# An antibody Fv against a Micrococcales Hsp90 activator family protein

The target was an Activator of Hsp90 ATPase 1 family protein from Micrococcales, and the binder was an antibody Fv.

Target sequence: MPTYDVAVARLVEAPVGRVWAAWTTPEDLRAWWGPTGFTCPRAEVDLRVGGRIAVTMRAPQEWGGFEQHSAWTIIEASAPTLLRYVFRFTDADGWAITPAQAGIPAEGVPDEGRHEVLLTDLGDGRTELRMTEHGYTTTDARDMSRTGLEQCLDKLTALVETGRAERPAGAA

Starting design: VH: QITLKESGPTLVKPTQTLTLTCTFSGFSSEYPFVVLSWIRQPPGKALEWLASIAYRDHKNYNPSLKSRLTVTKDTSKNQVVLTMTNMDPVDTATYYCARSYFLAFGYWGQGTLVTVSS VL: DIQMTQSPSSLSTSVGDRVTITCRASQDVDVMLAWYQQKPGKAPKLLIYDAKHLYSGVASRFSGSGSGTDFTFTISSLQPEDVATYFCQQSRKTPYTFGQGTKLEIK

The predicted pose of the binder on its target:
């Protein structure tokens, strides 16, 4: 069965260690995970092979504030340059569920997705970020995931380049 | 390949109820970030968003038209239906079905012109 | 409702010229702004989403910038096939609203 990958590259005006921390620190993940308009109310990190990163994204109130949970089981973590993991949807308690059980029809979205984050130190305080997601079986699912990832990475870029992240409305 | 197509009457008398159907293919309307919307364009005028229906039938309506609009989704038929009551000549427009991902409308039907005349 | 005001309302220029169109929102829309191209008798075509991101399959001569209330759309070198009406759309808050459009013609 053919698969279609998401592949995104970004030039990030921040040192590689700072960009690595954004992917591996719960506080940073809560500041940037989720596409435009979404917030990330929960993030947990166990940064080791076989450990996991567990995150929740919450939709805007206009979309009913639904939450989606996922866990990223780490298969390789070579700080500060390489993070590879297997993505799965989970319920609110962290148990793996299928896309269908998460309320998503399974069309084009794999039960497990291999993801890779590659950070290259450019030597001048800048980092090249490459993100790959494998396993989509329709181009629509791949393109929708790419759009969401681009939006998340905009928030990551803002967080690490200025030391700022946009906070969710009503945080206080 | 993703397609959307609008169908329904092209001529409606004032006070009648308009029912338009959008039939789509190539994607699932149950993916959480997919939103299906009705948008109209009166001749020579700006586009006007009417209604959206999303994951788990979450609906949003243009407040100025809310009392006249109903949007529903039939996932088994890959259809979204708009009902608009009490049509008036000012409602003459091309009516589009569109799909958005994160509220950017990347896929549009060809549109159907609905003329409201007495 | 968030009003979207475009400038100019029409523009006539030459092939190869740089084209700039602005869009102002009456309230802060963050980056939740899209740009569309519409040719006569056709549905709109998405060019730019989130103020600056080029939609899949869209030519690189199109670009966008801005955040908050002030946004700019640019065609770096106008081509004959770019004759169309261009308009912005905010998605920060319902009702989602569109600019009135900028009609672009070639001299």
């Amino acid at each position: 069965m053919p698969t279609y990958d998401v592949a995104v590259a970004r030039l990030v005006e921040a040192p590689v260690g700072r960009v690595w921390a954004a992917w591996t620190t719960p506080e940073d993940l809560r500041a940037w995970w989720g596409p435009t308009g979404f917030t990330c109310p929960r993030a947990e990190v166990d940064l080791r092979v076989g450990g996991r990163i567990a995150v929740t994204m919450r939709a805007p109130q206009e979309w009913g504030g639904f939450e989606q949970h996922s866990a990223w089981t780490i298969i390789e973590a070579s700080a500060p340059t390489l993070l590879r993991y297997v993505f799965r949807f989970t319920d609110a308690d962290g148990w793996a569920i299928t896309p269908a059980q998460a309320g998503i029809p399974a069309e084009g979205v794999p039960d497990e997705g291999r993801h890779e984050v590659l950070l290259t130190d450019l030597g001048d305080g800048r980092t090249e970020l490459r993100m790959t997601e494998h396993g989509y079986t329709t181009t629509d699912a791949r393109d929708m995931s790419r759009t969401g990832l681009e939006q998340c990475l905009d928030k990551l870029t803002a967080l690490v380049e200025t030391g700022r992240a946009e906070r969710p409305a009503g945080a206080a | 390949q993703i397609t959307l197509k609008e169908s329904g009457p092209t001529l409606v008398k004032p006070t009648q109820t308009l029912t338009l159907t959008c039939t789509f293919s190539g994607f699932s309307s149950e993916y959480p970030f997919v939103v299906l919307s009705w948008i109209r364009q009166p001749p020579g005028k700006a586009l006007e968003w009417l209604a959206s229906i999303a994951y788990r039938d979450h609906k949003n309506y243009n407040p100025s038209l809310k009392s006249r609009l109903t949007v529903t989704k039939d996932t088994s038929k890959n259809q979204v239906v708009l009902t608009m009551t009490n049509m008036d000549p000012v409602d003459t427009a091309t009516y589009y079905c569109a799909r958005s991902y994160f509220l950017a409308f990347g896929y549009w039907g060809q549109g159907t012109l609905v003329t409201v005349s007495s | 409702d968030i009003q979207m005001t475009q400038s100019p309302s029409s523009l006539s220029t030459s092939v190869g010229d740089r084209v700039t169109i602005t869009c102002r929102a009456s309230q802060d829309v963050d980056v939740m702004l899209a740009w569309y191209q519409q040719k006569p008798g056709k549905a709109p075509k998405l060019l730019i989403y989130d103020a600056k991101h080029l939609y899949s399959g869209v030519a690189s001569r199109f670009s966008g910038s801005g955040s908050g209330t002030d946004f700019t759309f640019t065609i770096s070198s106008l081509q004959p096939e770019d004759v169309a009406t261009y308009f912005c759309q905010q998605s920060r808050k319902t009702p989602y609203t569109f600019g009135q459009g900028t009609k672009l013609e070639i001299k």

All structures and binding changes came from a structure prediction model and its assessment of each interface, not from measurement. Binder residues carry H: or L: for the heavy or light chain, target residues have no prefix, and numbering is sequential along each chain.

The heavy chain made most of the starting contacts. In CDR-H1, H:Y31, H:P32 and H:F33 covered a hydrophobic surface formed by F38, M57, F66, I104 and M144. CDR-H2 met the loop around W63, while CDR-H3 lay against the helix bearing M144, T147 and Q151. The light chain added hydrogen bonds to T36, E62, Q151 and D154. This design was the first baseline, meaning the best design so far, against which a round's swaps were judged.

## Round 1: H:Y31D

With H:Y31D in CDR-H1, the modelled interaction got weaker. The tyrosine had rested against I104 and M144, and a short, charged side chain may have left that patch poorly covered in this setting. The variant could not be placed reliably, so its contacts were unknown. The baseline stayed.

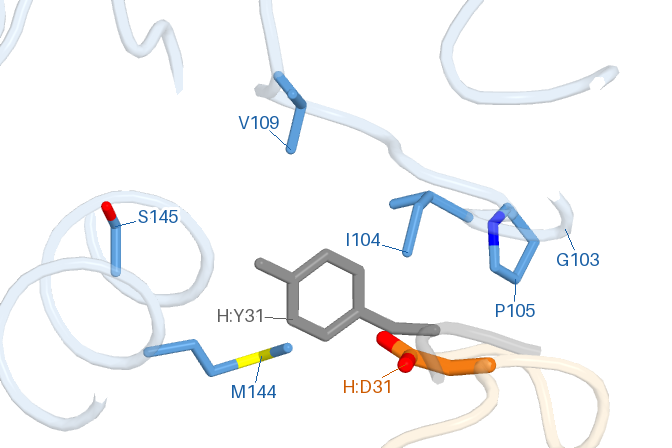
H:Y31D is shown near I104, P105 and M144, with the old side chain gray, the new one orange and target residues blue. Only one of the repeated predictions is pictured each time, with dashes for its possible hydrogen bonds; the text follows the consensus of the predictions, so the two can differ.

## Round 2: H:F33M

The CDR-H1 swap H:F33M was predicted to boost binding and entered the baseline. Phenylalanine had touched F38 and M57, whereas the flexible but still hydrophobic methionine touched only F38. These contacts did not explain the gain.

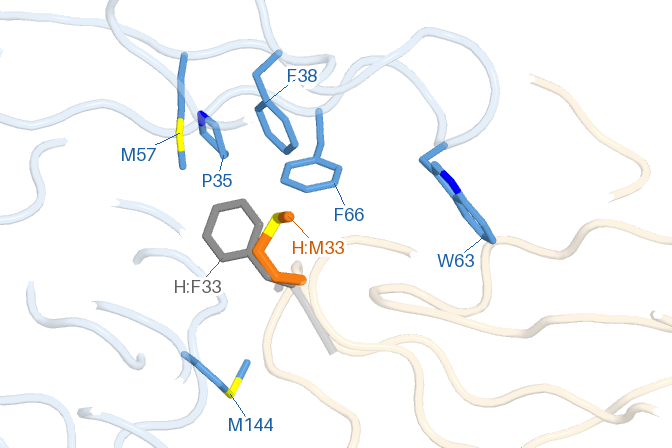
H:F33M is shown with F38, M57, W63 and F66.

## Round 3: H:Y101V and L:H53Y

Pairing H:Y101V in CDR-H3 with L:H53Y in CDR-L2 sent computed binding sharply down, and neither was kept. H:Y101 had lain against M144 and T147 and hydrogen-bonded to the M144 backbone, but valine held no lasting contact. L:Y53 preserved the histidine's hydrogen bond to D154 and added one to the E150 backbone. Losing the hold on the helix at H:101 was a plausible cause, although the swaps were not separated and the binder also shifted position.

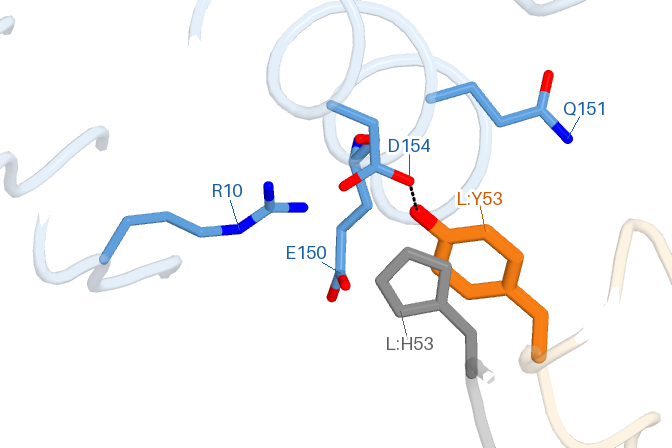
L:H53Y is shown beside E150, Q151 and D154.

## Round 4: H:P32A

After H:P32A in CDR-H1, the modelled interface improved, giving a new baseline. Proline had contacted F66 and I104. Alanine kept F66 and met G103, forming a backbone-to-backbone hydrogen bond with it. Unlike proline, alanine has a backbone NH and no ring to restrict its shape, so the benefit may have come from the main chain.

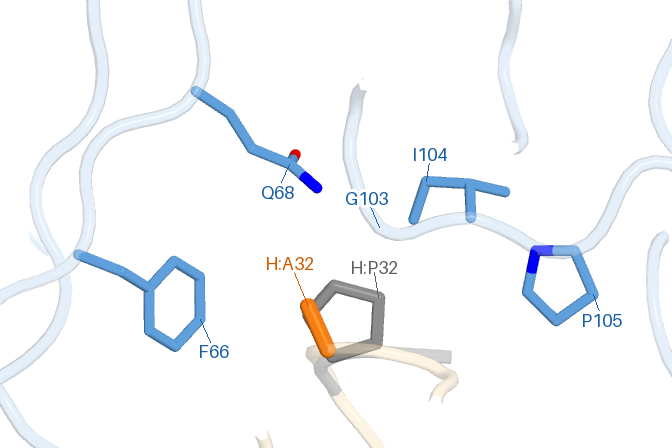
H:P32A is shown with F66, G103 and I104.

## Round 5: H:A54R and H:Y55F

The variant carrying H:A54R and H:Y55F in CDR-H2 was predicted to bind far worse and was set aside. Arginine touched W63 as alanine had, while H:F55 kept F66 but lost G103. Contacts between H:V35 and W63 and between L:D50 and T36 also loosened. A long, charged residue may have crowded W63, though the missing tyrosine hydroxyl could also have mattered.

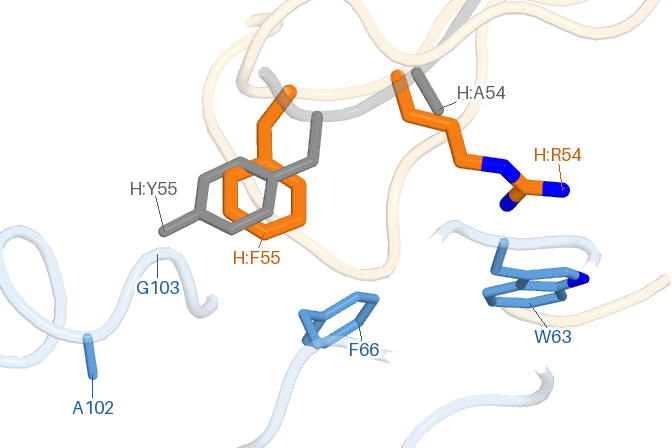
H:A54R and H:Y55F are shown near W63, F66 and G103.

## Round 6: H:V35W and L:Y49N

H:V35W in CDR-H1 and the framework swap L:Y49N together made the modelled interaction much weaker, so the baseline held. Tryptophan still met W63, but asparagine only grazed T147, where the tyrosine had rested. H:A32 lost its packing against G103, and L:D50 its hydrogen bond to T36. Excess bulk at one site, too little at the other, or both could have been responsible.

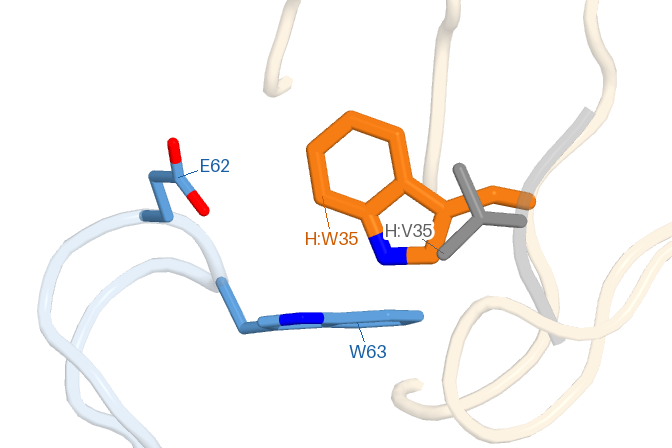
H:V35W is shown next to E62 and W63.

## Round 7: L:D30Y

Computed binding fell steeply with L:D30Y in CDR-L1, and the swap was dropped. Aspartate had sat near the similarly charged E166, whereas tyrosine leaned on R167. Removing a repulsion and adding a contact would ordinarily be expected to help, so the local chemistry left this result unexplained.

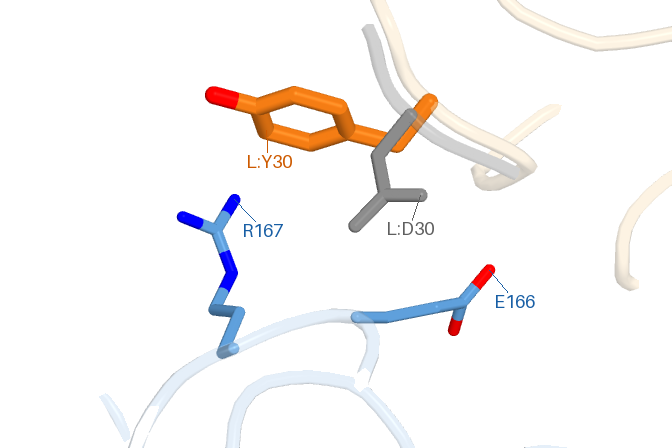
L:D30Y is shown with E166 and R167.

## Round 8: H:A54M and H:R99D

With H:A54M in CDR-H2 and H:R99D in CDR-H3, the modelled interface deteriorated greatly, and both were discarded. Methionine maintained the W63 contact, but aspartate gave up the arginine's salt bridge to D140 and found no stable partner. Placing a negative charge near D140 may have hurt. So may enlarging H:A54, a feature shared with round 5.

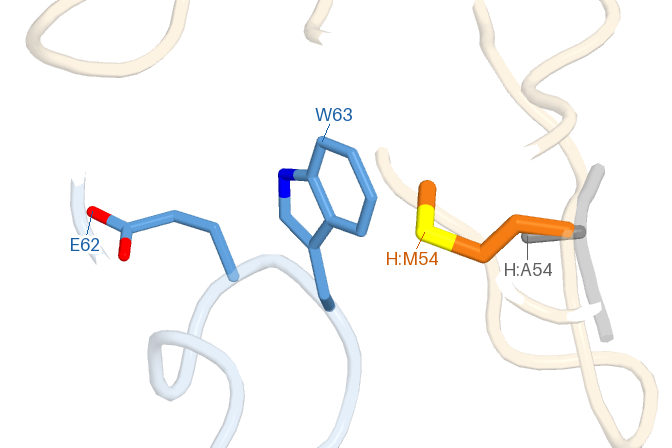
H:A54M is shown beside E62 and W63.

## Round 9: H:V35I

H:V35I left computed binding about the same and was not carried forward. Isoleucine sat against W63 just as valine had, and L:T94 gained a hydrogen bond to E62. The site apparently had room for one more carbon but little use for it.

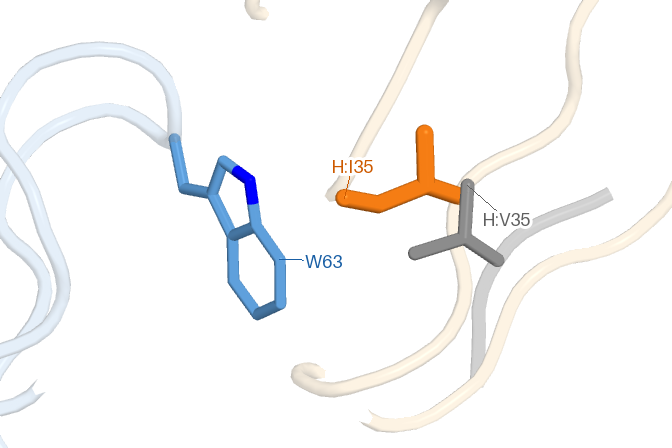
H:V35I is shown with W63.

## Round 10: H:F102L

The CDR-H3 swap H:F102L strengthened the modelled interaction and was adopted. Although well packed in the starting design, the phenylalanine only brushed W63 in this baseline. Leucine reached P35, W63, T147 and Q151, suggesting that a smaller, branched side chain settled more easily between the loops and helix. Elsewhere, H:H58 gained a hydrogen bond to the Q61 backbone, while the salt bridge from H:R99 to D140 disappeared.

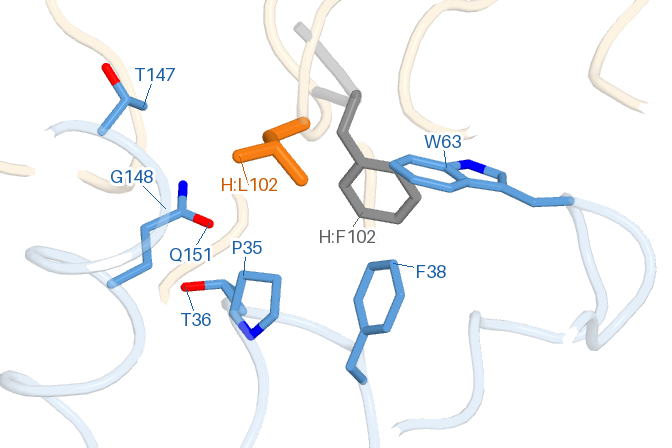
H:F102L is shown among P35, W63, T147 and Q151.

## Round 11: H:Y31D and H:A104P

Combining H:Y31D with H:A104P in CDR-H3 raised computed binding, and both joined the baseline. The tyrosine had spanned I104, P105, A106 and M144, while aspartate touched only P105. Neither residue at H:104 made a consistent target contact, but H:L102 gained a backbone hydrogen bond to Q151 and H:L103 met T147.

Proline may have shaped CDR-H3 to suit the helix. Because H:Y31D alone had diminished predicted binding in round 1, its effect seemed to depend on, or be outweighed by, the surrounding changes.

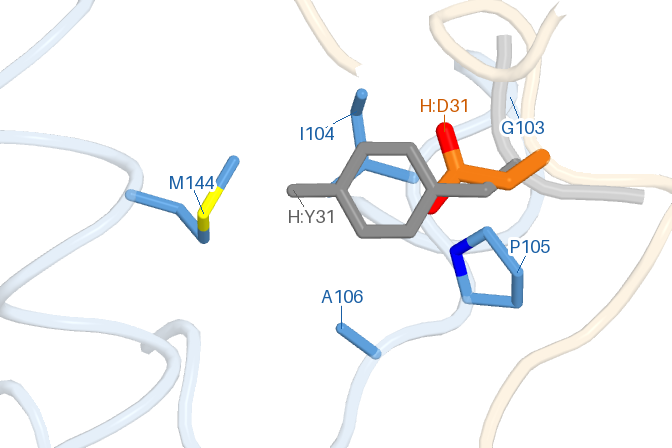
H:Y31D is shown near I104, P105, A106 and M144.

## Round 12: H:M33F and H:L103V

The design with H:M33F in CDR-H1 and H:L103V in CDR-H3 was predicted to bind better and became the baseline. Methionine had contacted F38, F66 and I104, and the restored phenylalanine added M57, W63 and Q68. Valine only skimmed T147, which neighbouring H:L102 now covered. The swaps made since round 2 may have let the ring fit more fully, but its contribution could not be separated from the valine's.

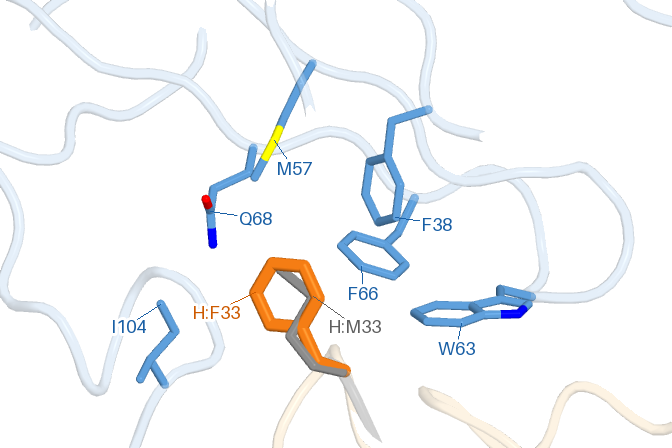
H:M33F is shown among F38, M57, W63, F66, Q68 and I104.

## Round 13: H:F33G and H:H58F

Together, H:F33G and the CDR-H2 swap H:H58F were predicted to diminish binding, and the baseline stood. Glycine reduced the ring's broad packing to faint contact with W63 and F66. H:F58 lay along Q61, E62 and G64 but lacked the histidine's hydrogen bond to the Q61 backbone. The binder also moved on the target, and either loss could have contributed.

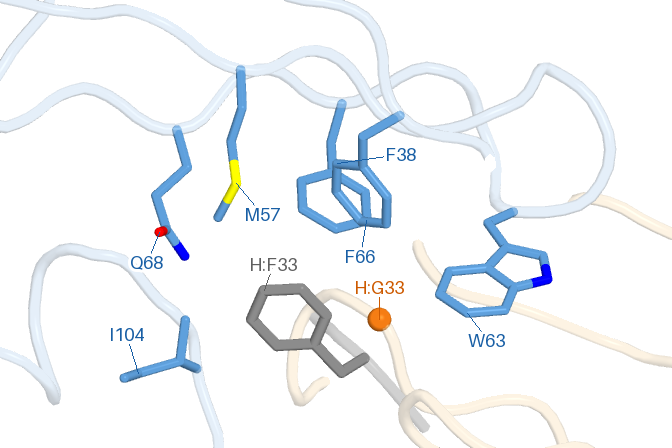
H:F33G is shown with F38, M57, W63 and F66.

## Round 14: H:F33T

On its own, H:F33T weakened the modelled interaction and was not retained. Threonine touched F66 and hydrogen-bonded to the G103 backbone, but gave up F38, M57, W63, Q68 and I104. The new polar bonds apparently could not replace a large hydrophobic side chain in this pocket.

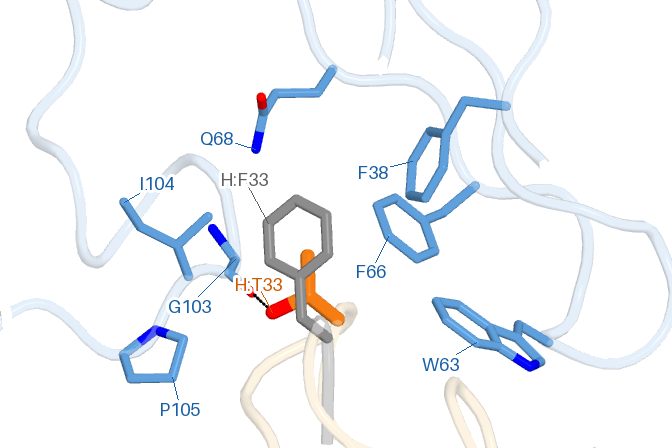
H:F33T is shown near F38, W63, F66 and G103.

## Round 15: H:Y101W and L:K93H

Predicted binding was essentially unchanged by H:Y101W in CDR-H3 with L:K93H in CDR-L3, so neither was taken up. Tryptophan rested on M144 as tyrosine had, and histidine, like lysine, scarcely reached E62. Both swaps seemed to preserve existing roles, with a mix of contacts gained and lost elsewhere.

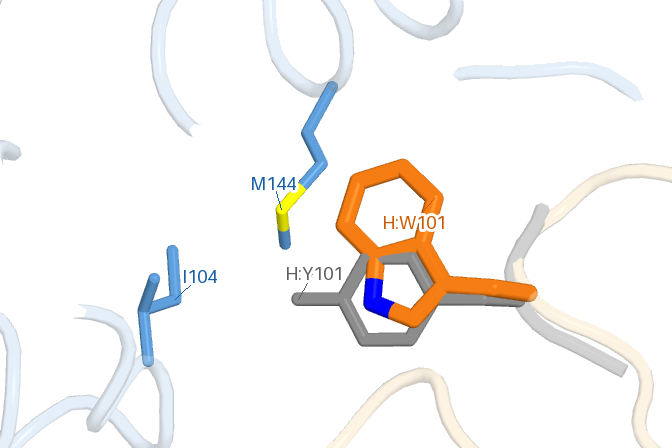
H:Y101W is shown beside I104 and M144.

## The final design

The round 12 baseline ranked best overall and was predicted to bind far better than the start, with a confidently modelled interface. It carried H:Y31D, H:P32A, H:F102L, H:L103V and H:A104P, and its light chain was unchanged.

Final design: VH: QITLKESGPTLVKPTQTLTLTCTFSGFSSEDAFVVLSWIRQPPGKALEWLASIAYRDHKNYNPSLKSRLTVTKDTSKNQVVLTMTNMDPVDTATYYCARSYLVPFGYWGQGTLVTVSS VL: DIQMTQSPSSLSTSVGDRVTITCRASQDVDVMLAWYQQKPGKAPKLLIYDAKHLYSGVASRFSGSGSGTDFTFTISSLQPEDVATYFCQQSRKTPYTFGQGTKLEIK

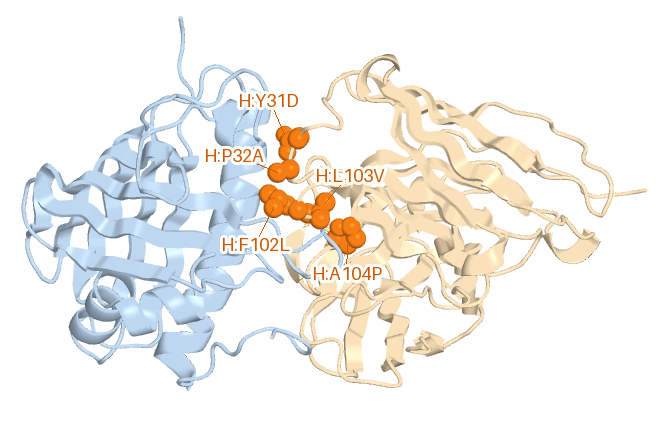
The final complex is shown with the target pale blue, the binder pale orange and side chains that differ from the start as orange spheres.

## What this target wants from a binder

The predictions favored a large hydrophobic residue at H:33, facing the pocket around F38, M57, W63 and F66. Methionine did better in the starting context, while phenylalanine filled the pocket in the final one. They also favored alanine at H:32, whose backbone paired with G103, and leucine at H:102 against P35, T147 and Q151. Aspartate at H:31, valine at H:103 and proline at H:104 were supported only as parts of paired swaps.

Around this core, the best design kept an aromatic residue at H:101 on M144, a modest aliphatic one at H:35 on W63, and tyrosines at H:55 and L:49 on F66 and T147. Hydrogen bonds ran from H:H58 and H:N60 to the Q61 and E62 backbones, from L:D50 to T36 and Q151, and from L:H53 to D154.

Single swaps argued against threonine at H:33 and tyrosine at L:30. Less directly, paired swaps suggested avoiding bulky residues at H:35 or H:54 beside W63, small replacements for the rings at H:33, H:101 or L:49, and a negative charge at H:99.